An arginine sits on a helix of the target, a STAS/SEC14 domain-containing protein from Flavobacteriaceae, with glutamates and hydrophobic residues around it and a phenylalanine-rich strand nearby. This helix and strand form the site for the nanobody studied here.

Target sequence: MVQKINTDFCELHLYTKYAILKVFENVFYDVEKATIVQRKFQDFFENKPFVLISDRNIKHEVDFKLYKSNTLQNIEGLAIVSANPEERERAVLEQPHFSKSFAFFEKLGDAQNWAEAFFR

Starting nanobody: QVQLQESGGGLVQAGGSLRLSCTTSGFTSGIDLVSWFRQAPGEEREFVGRIELSDGSTRYADSVKGRFTISRDNAKNTFYLQMNSLKTEDTAVYYCAAFDSRSGQAYWGQGTQVTVSS

The predicted pose of the binder on its target:
């Protein structure tokens, strides 16, 4: 891990070619919050491509309008992580709305392995 | 190559029944479930039900519970969605999808149209 950033609503773990987003319990992660996070990614990754891992093991809500927003720039792969089967069902429904590589994993370590291999 | 193809859609009167088929090929050992989804015109795609390949257990959306049943054939290459007591609000394109837990990938069929007339 190169850097860790905390906001009022999430924790970001930044690596050379990927990031982990950990939204806090009961937060509604909407387009406004995603815009704040995208600015943090722009400051760290600049215009370079990277992978985003959305760790959803802590319960929160995601506004799926963010897929229609300008908050996913330079994200070439998106992984969703949850041990909850309902989150798997939601992730399968989200896949068609993300135009680049998309994956779902139950374990964070598997998502990190996927992200580390992504640009090779 | 993982492939899914739906069939059996069509026009049916309210109160009637229809059985959809999802024929599959190229399943890896990582494929652990098959799900049915549907999409009505102008709406987002929604979950209908799933079957776990390991033990055959099923789960259904509240809107179809008690009316729809998912099963798998003995050759294990075809999944069925039995739809009973159909309502006009069941009109949609129905999709089957498979999930591979090892690769993290979901695979989709092309969909089959079901139209329920009153």
């Amino acid at each position: 891990m190169v850097q860790k950033i905390n906001t009022d609503f999430c924790e970001l773990h930044l690596y050379t070619k990927y990031a982990i987003l950990k939204v806090f319990e009961n937060v509604f992660y909407d387009v406004e919050k995603a815009t704040i996070v995208q600015r943090k990614f722009q400051d760290f990754f600049e215009n370079k491509p990277f992978v985003l891992i959305s760790d959803r093991n802590i319960k929160h809500e995601v506004d799926f309008k963010l897929y229609k927003s300008n908050t996913l720039q330079n994200i070439e792969g998106l992984a969703i992580v949850s041990a909850n089967p309902e989150e798997r069902e939601r992730a399968v429904l989200e896949q068609p709305h993300f135009s680049k590589s998309f994956a779902f994993f139950e374990k964070l370590g598997d998502a990190q392995n996927w992200a580390e291999a992504f640009f090779r | 190559q993982v492939q899914l193809q739906e069939s059996g859609g069509g026009l049916v009167q309210a109160g009637g029944s229809l059985r959809l088929s999802c024929t599959t090929s190229g399943f890896t050992s990582g494929i652990d479930l098959v799900s049915w989804f549907r999409q009505a015109p102008g709406e987002e795609r929604e979950f209908v039900g799933r079957i776990e390949l390991s033990d055959g257990s099923t789960r259904y959306a509240d809107s179809v519970k008690g009316r729809f049943t998912i099963s798998r054939d003995n050759a294990k290459n075809t999944f069925y969605l039995q739809m009973n007591s159909l309502k006009t609000e069941d009109t949609a394109v129905y999709y089957c999808a498979a999930f591979d837990s090892r690769s993290g990938q979901a695979y989709w069929g092309q969909g089959t149209q079901v139209t329920v007339s009153s």

All structures and binding effects described here are computed predictions, and none has been measured in a laboratory. Residues are numbered sequentially along each chain, not by an antibody scheme, and belong to the binder unless marked as the target's.

The arginine is target R88. In the starting design, D32 and E52 form salt bridges with it, L33 and F99 lie against it, and R50 brings a like charge close. R50 and R59 pair with target E89 and E86, respectively. Framework residues F37, R45, F47 and W108 cover the helical surface from target E89 to P96, while CDR3 hydrogen-bonds to the strand.

Trial 1, R50Y + G104W, ranks far worse than the starting design. In CDR2, tyrosine removes the charge that pairs with target E89. In CDR3, tryptophan adds bulk where G104 makes a backbone hydrogen bond with target F104. The variant cannot be placed reliably on the target, and either substitution could be responsible.

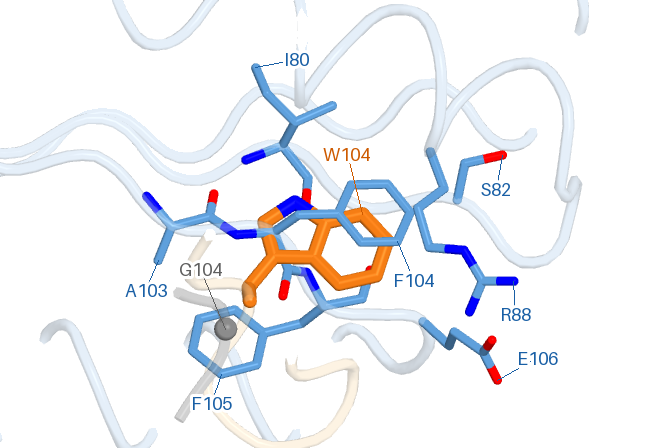
G104W laid onto the earlier design's pose near target R88, F104 and F105, with the old side chain gray, the new one orange and target residues blue. Here and below, any dashes link polar atoms that lie close in one sampled model; some don't hold up in repeat predictions, and the text doesn't count them.

Trial 2, R102I, is expected to hurt binding. R102 in CDR3 only grazes target F105, and the isoleucine variant has no dependable binding geometry. So light a contact does not explain the loss, though a hydrophobic side chain may be a poor fit for this part of the loop.

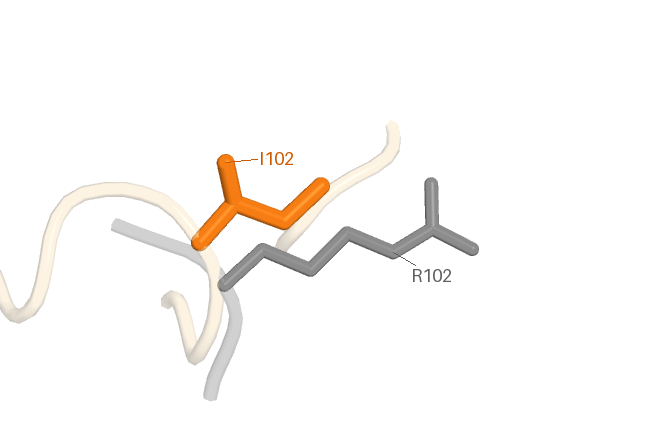
R102I, with no target residue close enough to be drawn.

Trial 3, R59H + R102Q, ranks about the same as the starting design, which is kept. In CDR2, R59 gives up its salt bridge with target E86, and the histidine merely brushes target E89. Q102 touches target F105 as lightly as the arginine does. That salt bridge appears dispensable, unless the two substitutions offset each other.

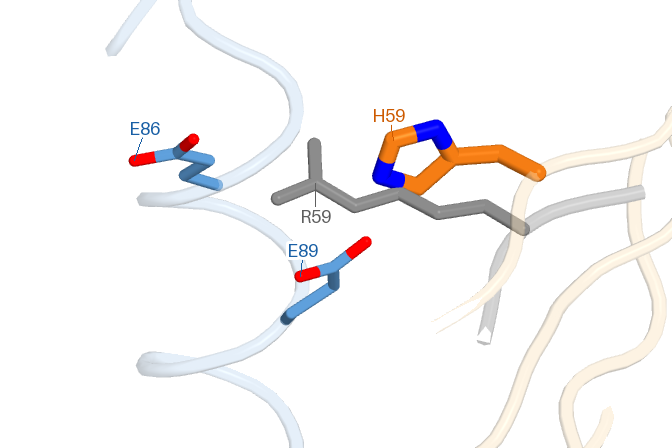
R59H beside target E86 and E89.

In trial 4, G104Y ranks far worse. Glycine lets the binder backbone bond to that of target F104, whereas the tyrosine variant yields no trustworthy complex. Paired backbones must lie close together, so a large ring probably crowds the pairing or reshapes the loop.

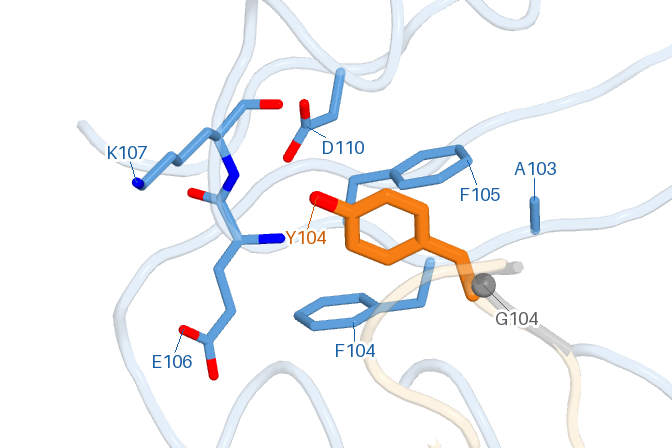
G104Y laid onto the earlier design's pose, near target A103, F104 and F105.

Trial 5, E52W + S103H, is expected to hurt binding greatly. Tryptophan cannot replace the salt bridge from E52 in CDR2 to target R88, and histidine enlarges a CDR3 serine that just skims target A103 and F105. The new contacts are uncertain, and the two effects cannot be separated.

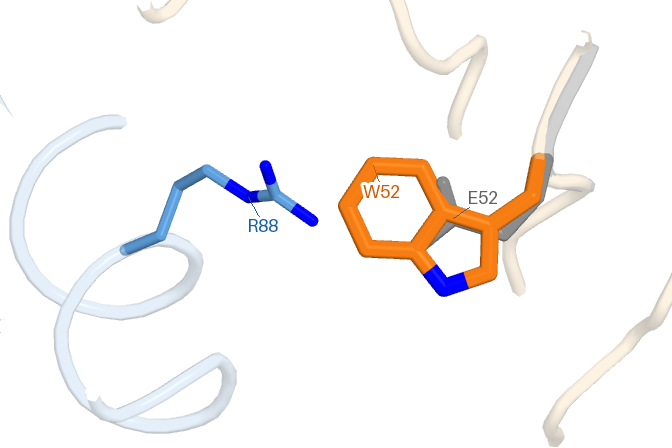
E52W laid onto the earlier design's pose, beside target R88.

With G104V, trial 6 ranks far worse. The binder is no longer placed with confidence, so the fate of the backbone bond to target F104 is unknown. Valine is much smaller than tyrosine, but it branches right next to the backbone, which may be enough to disturb the pairing.

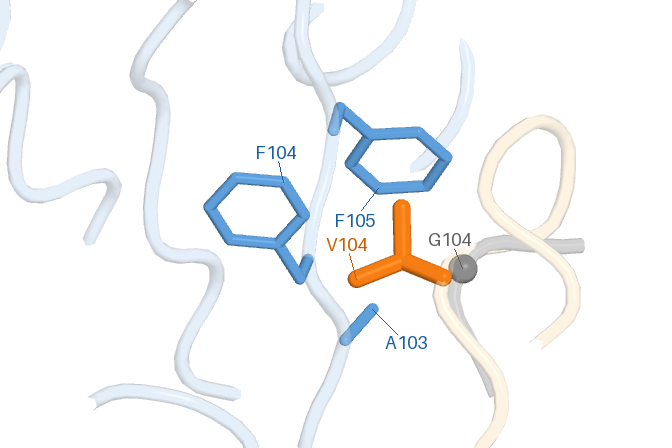
G104V laid onto the earlier design's pose, near target A103, F104 and F105.

Trial 7, S103Y, ranks far worse. The serine has only marginal contact with target A103 and F105, and the tyrosine variant has no reliable pose, so contacts leave the cause open. The loop may need a small residue here to approach the strand.

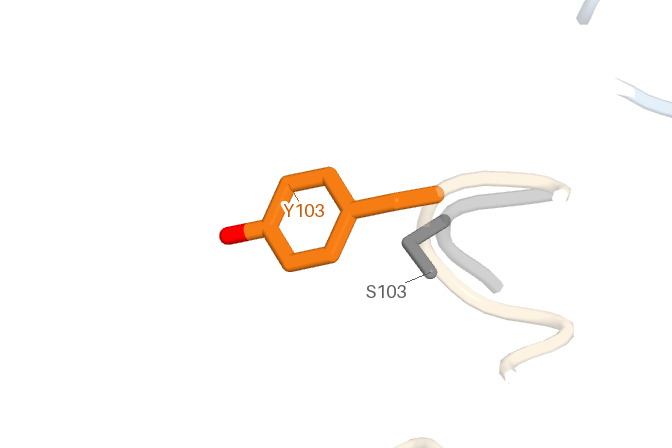
S103Y, with no target residue near enough to be shown.

Trial 8, E52D, is expected to hurt binding. Aspartate keeps the negative charge that E52 offers target R88, yet the modelled complex becomes uncertain. The side chain is one methylene shorter, which suggests that this salt bridge depends on reach as well as charge.

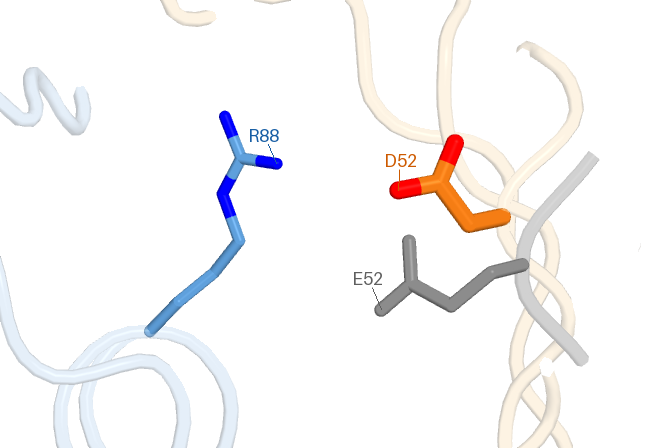
E52D beside target R88.

Trial 9, A106F, ranks better and becomes the best design so far. A106 in CDR3 rests on target V92 and hydrogen-bonds through its backbone to target Q95. Phenylalanine loses that bond but reaches target R88, V92, F102 and F104, while W108 gains a hydrogen bond to target Q95. The ring probably fills a largely hydrophobic space between helix and strand that a methyl group leaves open.

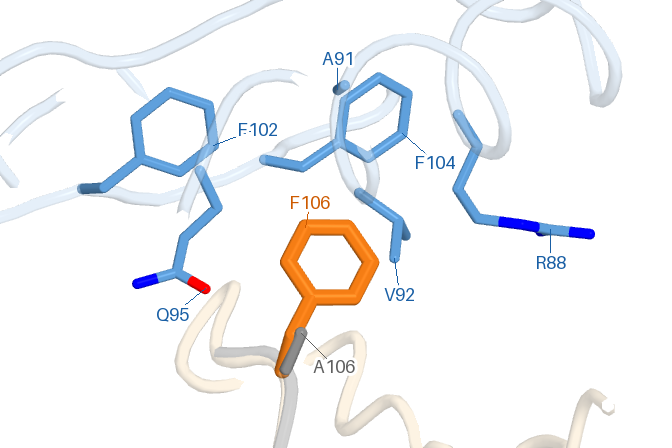
A106F among target R88, A91, V92, Q95, F102 and F104.

Trial 10 adds L33E and ranks far better, so this substitution is carried forward too. Leucine in CDR1 simply lies against target R88, whereas glutamate forms a salt bridge with it. The close approach of R50 to that arginine disappears, and R59 gains contact with target E89. The likely lesson is that a residue already touching a charged side chain can contribute more by carrying the opposite charge.

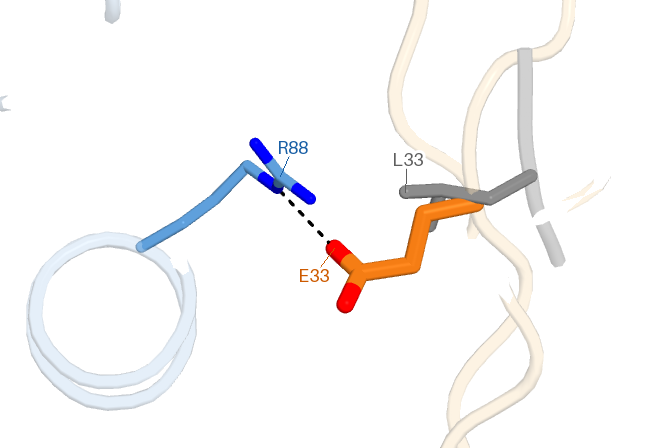
L33E beside target R88.

Trial 11, A97I + S103T, is expected to help binding, and both substitutions join the best design so far. At the base of CDR3, alanine hardly reaches target V92, while isoleucine sits against it. T103, like the serine, only skims target A103 and F105. Elsewhere, F37 gains contact with target E89, R45 and R59 lose their packing on target L93 and E89, and R50 is again close to target R88. The hydrophobic contact at 97 is a plausible cause, but this trial does not isolate it.

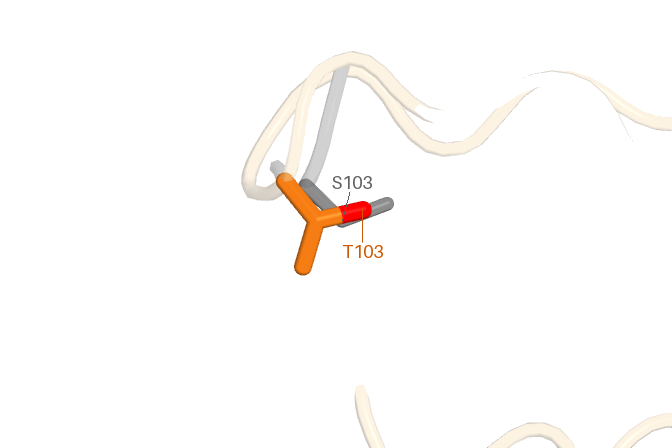
S103T, with no target residue within drawing distance.

Trial 12, F99Y + G104A, ranks about level with the best design so far and is not adopted. Y99 in CDR3 keeps the ring's contacts with target R88 and F104 and adds a hydrogen bond to the latter's backbone. A104 preserves the backbone pairing and touches target F105, and R50 no longer sits close to target R88. A methyl group appears to fit at 104, but the extra contacts bring no net predicted gain.

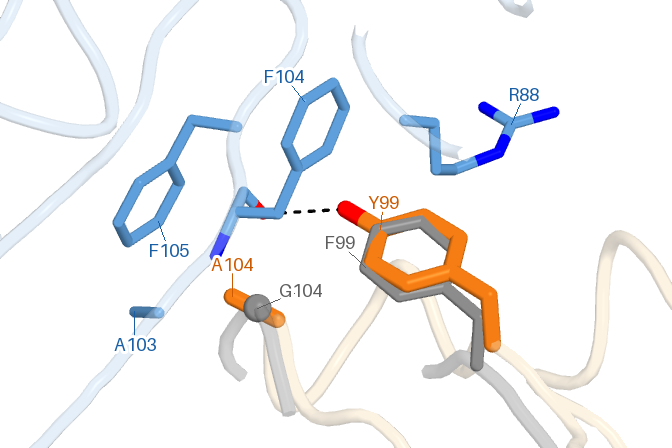
F99Y + G104A with target R88, A103, F104 and F105.

In trial 13, I97S ranks worse. Serine scarcely reaches target V92, which isoleucine covers. R45, R50 and R59 gain packing on the helix, while E33 and F37 lose some. Since T103 is unchanged, the result supports a hydrophobic side chain at 97, though it leaves the contribution of S103T unknown.

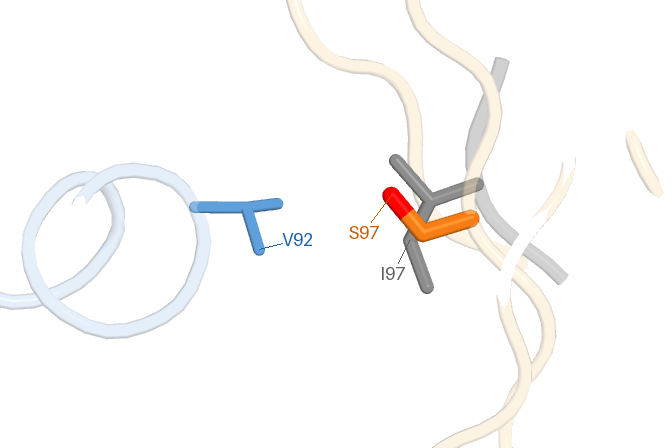
I97S beside target V92.

Trial 14, F99M, is expected to hurt binding severely. Phenylalanine contacts both target R88 and target F104, but methionine keeps only the arginine. Hydrophobicity alone seems insufficient here: a flat, rigid ring probably spans helix and strand in a way that a flexible chain does not.

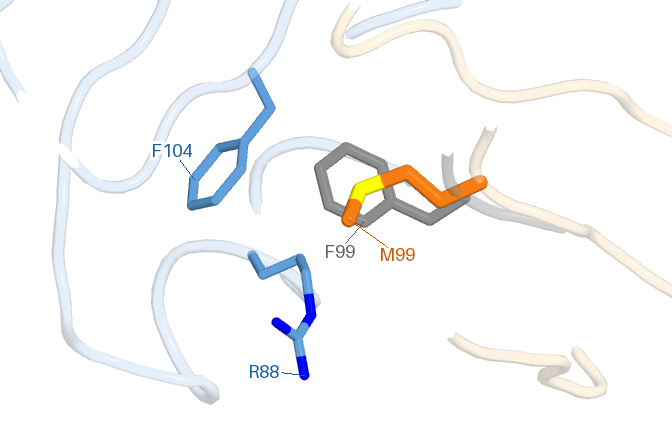
F99M with target R88 and F104.

Trial 15, Q105V, leaves the ranking essentially unchanged and is set aside. Q105 in CDR3 hydrogen-bonds to the backbone of target F102, while valine makes no lasting contact, and E33 also loses its packing against target R88. The hydrogen bond may be worth little because water can satisfy the same groups when the proteins are apart.

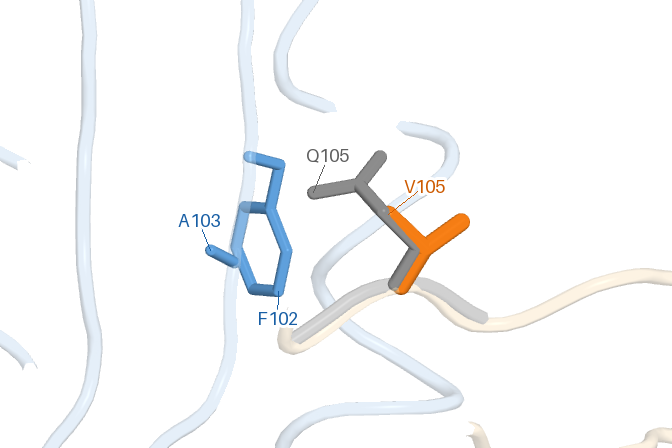
Q105V near target F102 and A103.

Trial 16, F106A, ranks far worse. In the best design so far, the ring touches target R88, A91, V92, Q95, F102 and F104, and alanine offers only a backbone hydrogen bond to target Q95 in exchange. R59 gains contact with target E86, but E33 and I97 lose their packing on target R88 and V92. This reversal agrees with trial 9 and suggests that the ring also helps seat its neighbors.

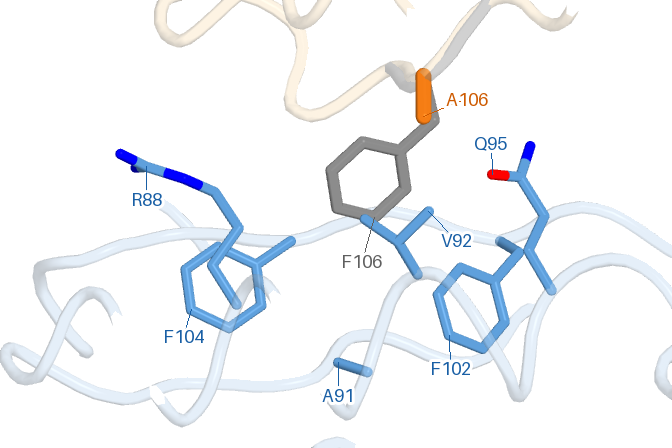
F106A among target R88, A91, V92, Q95, F102 and F104.

Trial 17, G104W on its own, ranks far worse. The backbone bond to target F104 survives and tryptophan adds contacts with target F105 and W114, while E33 loses its packing against target R88. These contacts do not readily explain so large a drop. Strain from fitting in a bulky residue would be consistent with the tyrosine and valine results, and with the tolerance of alanine.

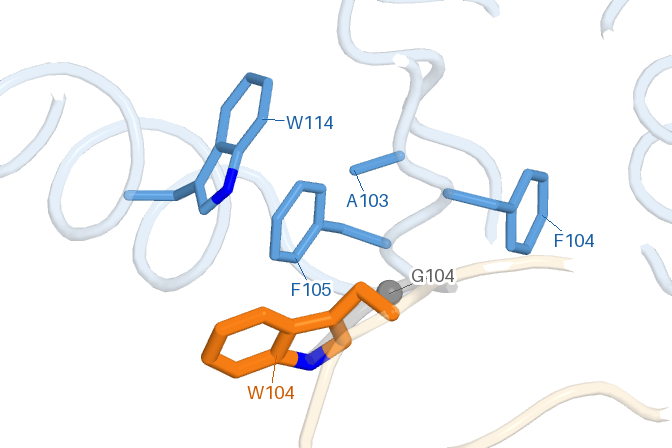
G104W with target A103, F104, F105 and W114.

Trial 18, F99Y alone, is expected neither to help nor to hurt, and is not kept. Tyrosine retains the contacts with target R88 and F104 and again bonds to the backbone of target F104, perhaps just repaying the cost of taking its hydroxyl out of water. Read alongside trial 12, this implies that G104A is roughly neutral too.

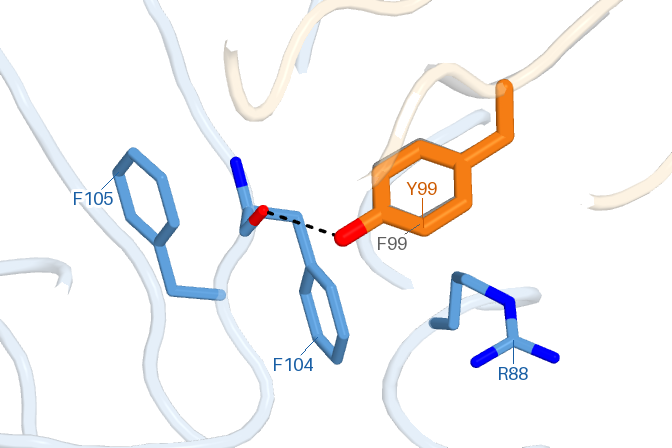
F99Y with target R88, F104 and F105.

The best design overall comes from trial 11 and carries L33E + A97I + S103T + A106F. It ranks far better than the starting nanobody, and its interface is predicted with confidence.

Final sequence: QVQLQESGGGLVQAGGSLRLSCTTSGFTSGIDEVSWFRQAPGEEREFVGRIELSDGSTRYADSVKGRFTISRDNAKNTFYLQMNSLKTEDTAVYYCIAFDSRTGQFYWGQGTQVTVSS

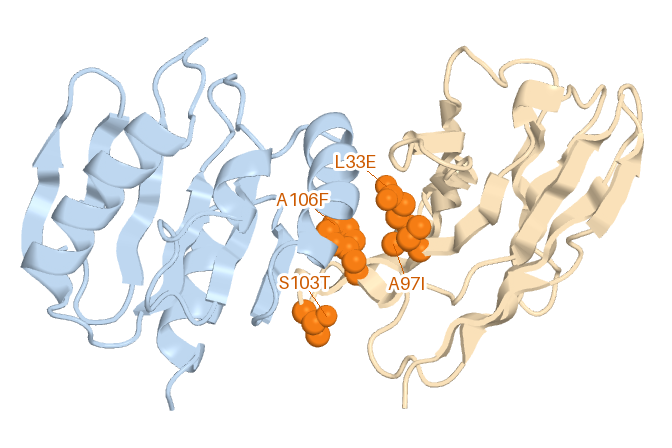
The whole final complex, with the target pale blue, the binder pale orange and the side chains that differ from the start as orange spheres.

Against this target, the predictions favor a binder that meets target R88 with both negative charge and aromatic rings. That means glutamate at 33 and 52, phenylalanine or tyrosine at 99, and phenylalanine at 106, with both rings also reaching target F104. They favor hydrophobic cover for target V92, supplied by I97 together with F37, F106 and W108. In the final model, R50 and R59 form salt bridges with target E89, and the backbone at 104 pairs with the target strand, where glycine or alanine fits.

The predictions disfavor bulky or branched residues at 104, tyrosine at 103, isoleucine at 102, a shorter acid at 52, serine at 97, and loss of the ring at 99 or 106. They are largely indifferent to a hydrogen bond gained at 99 or lost at 105, and respond far more to complementary charge at target R88 and well-fitted packing between helix and strand.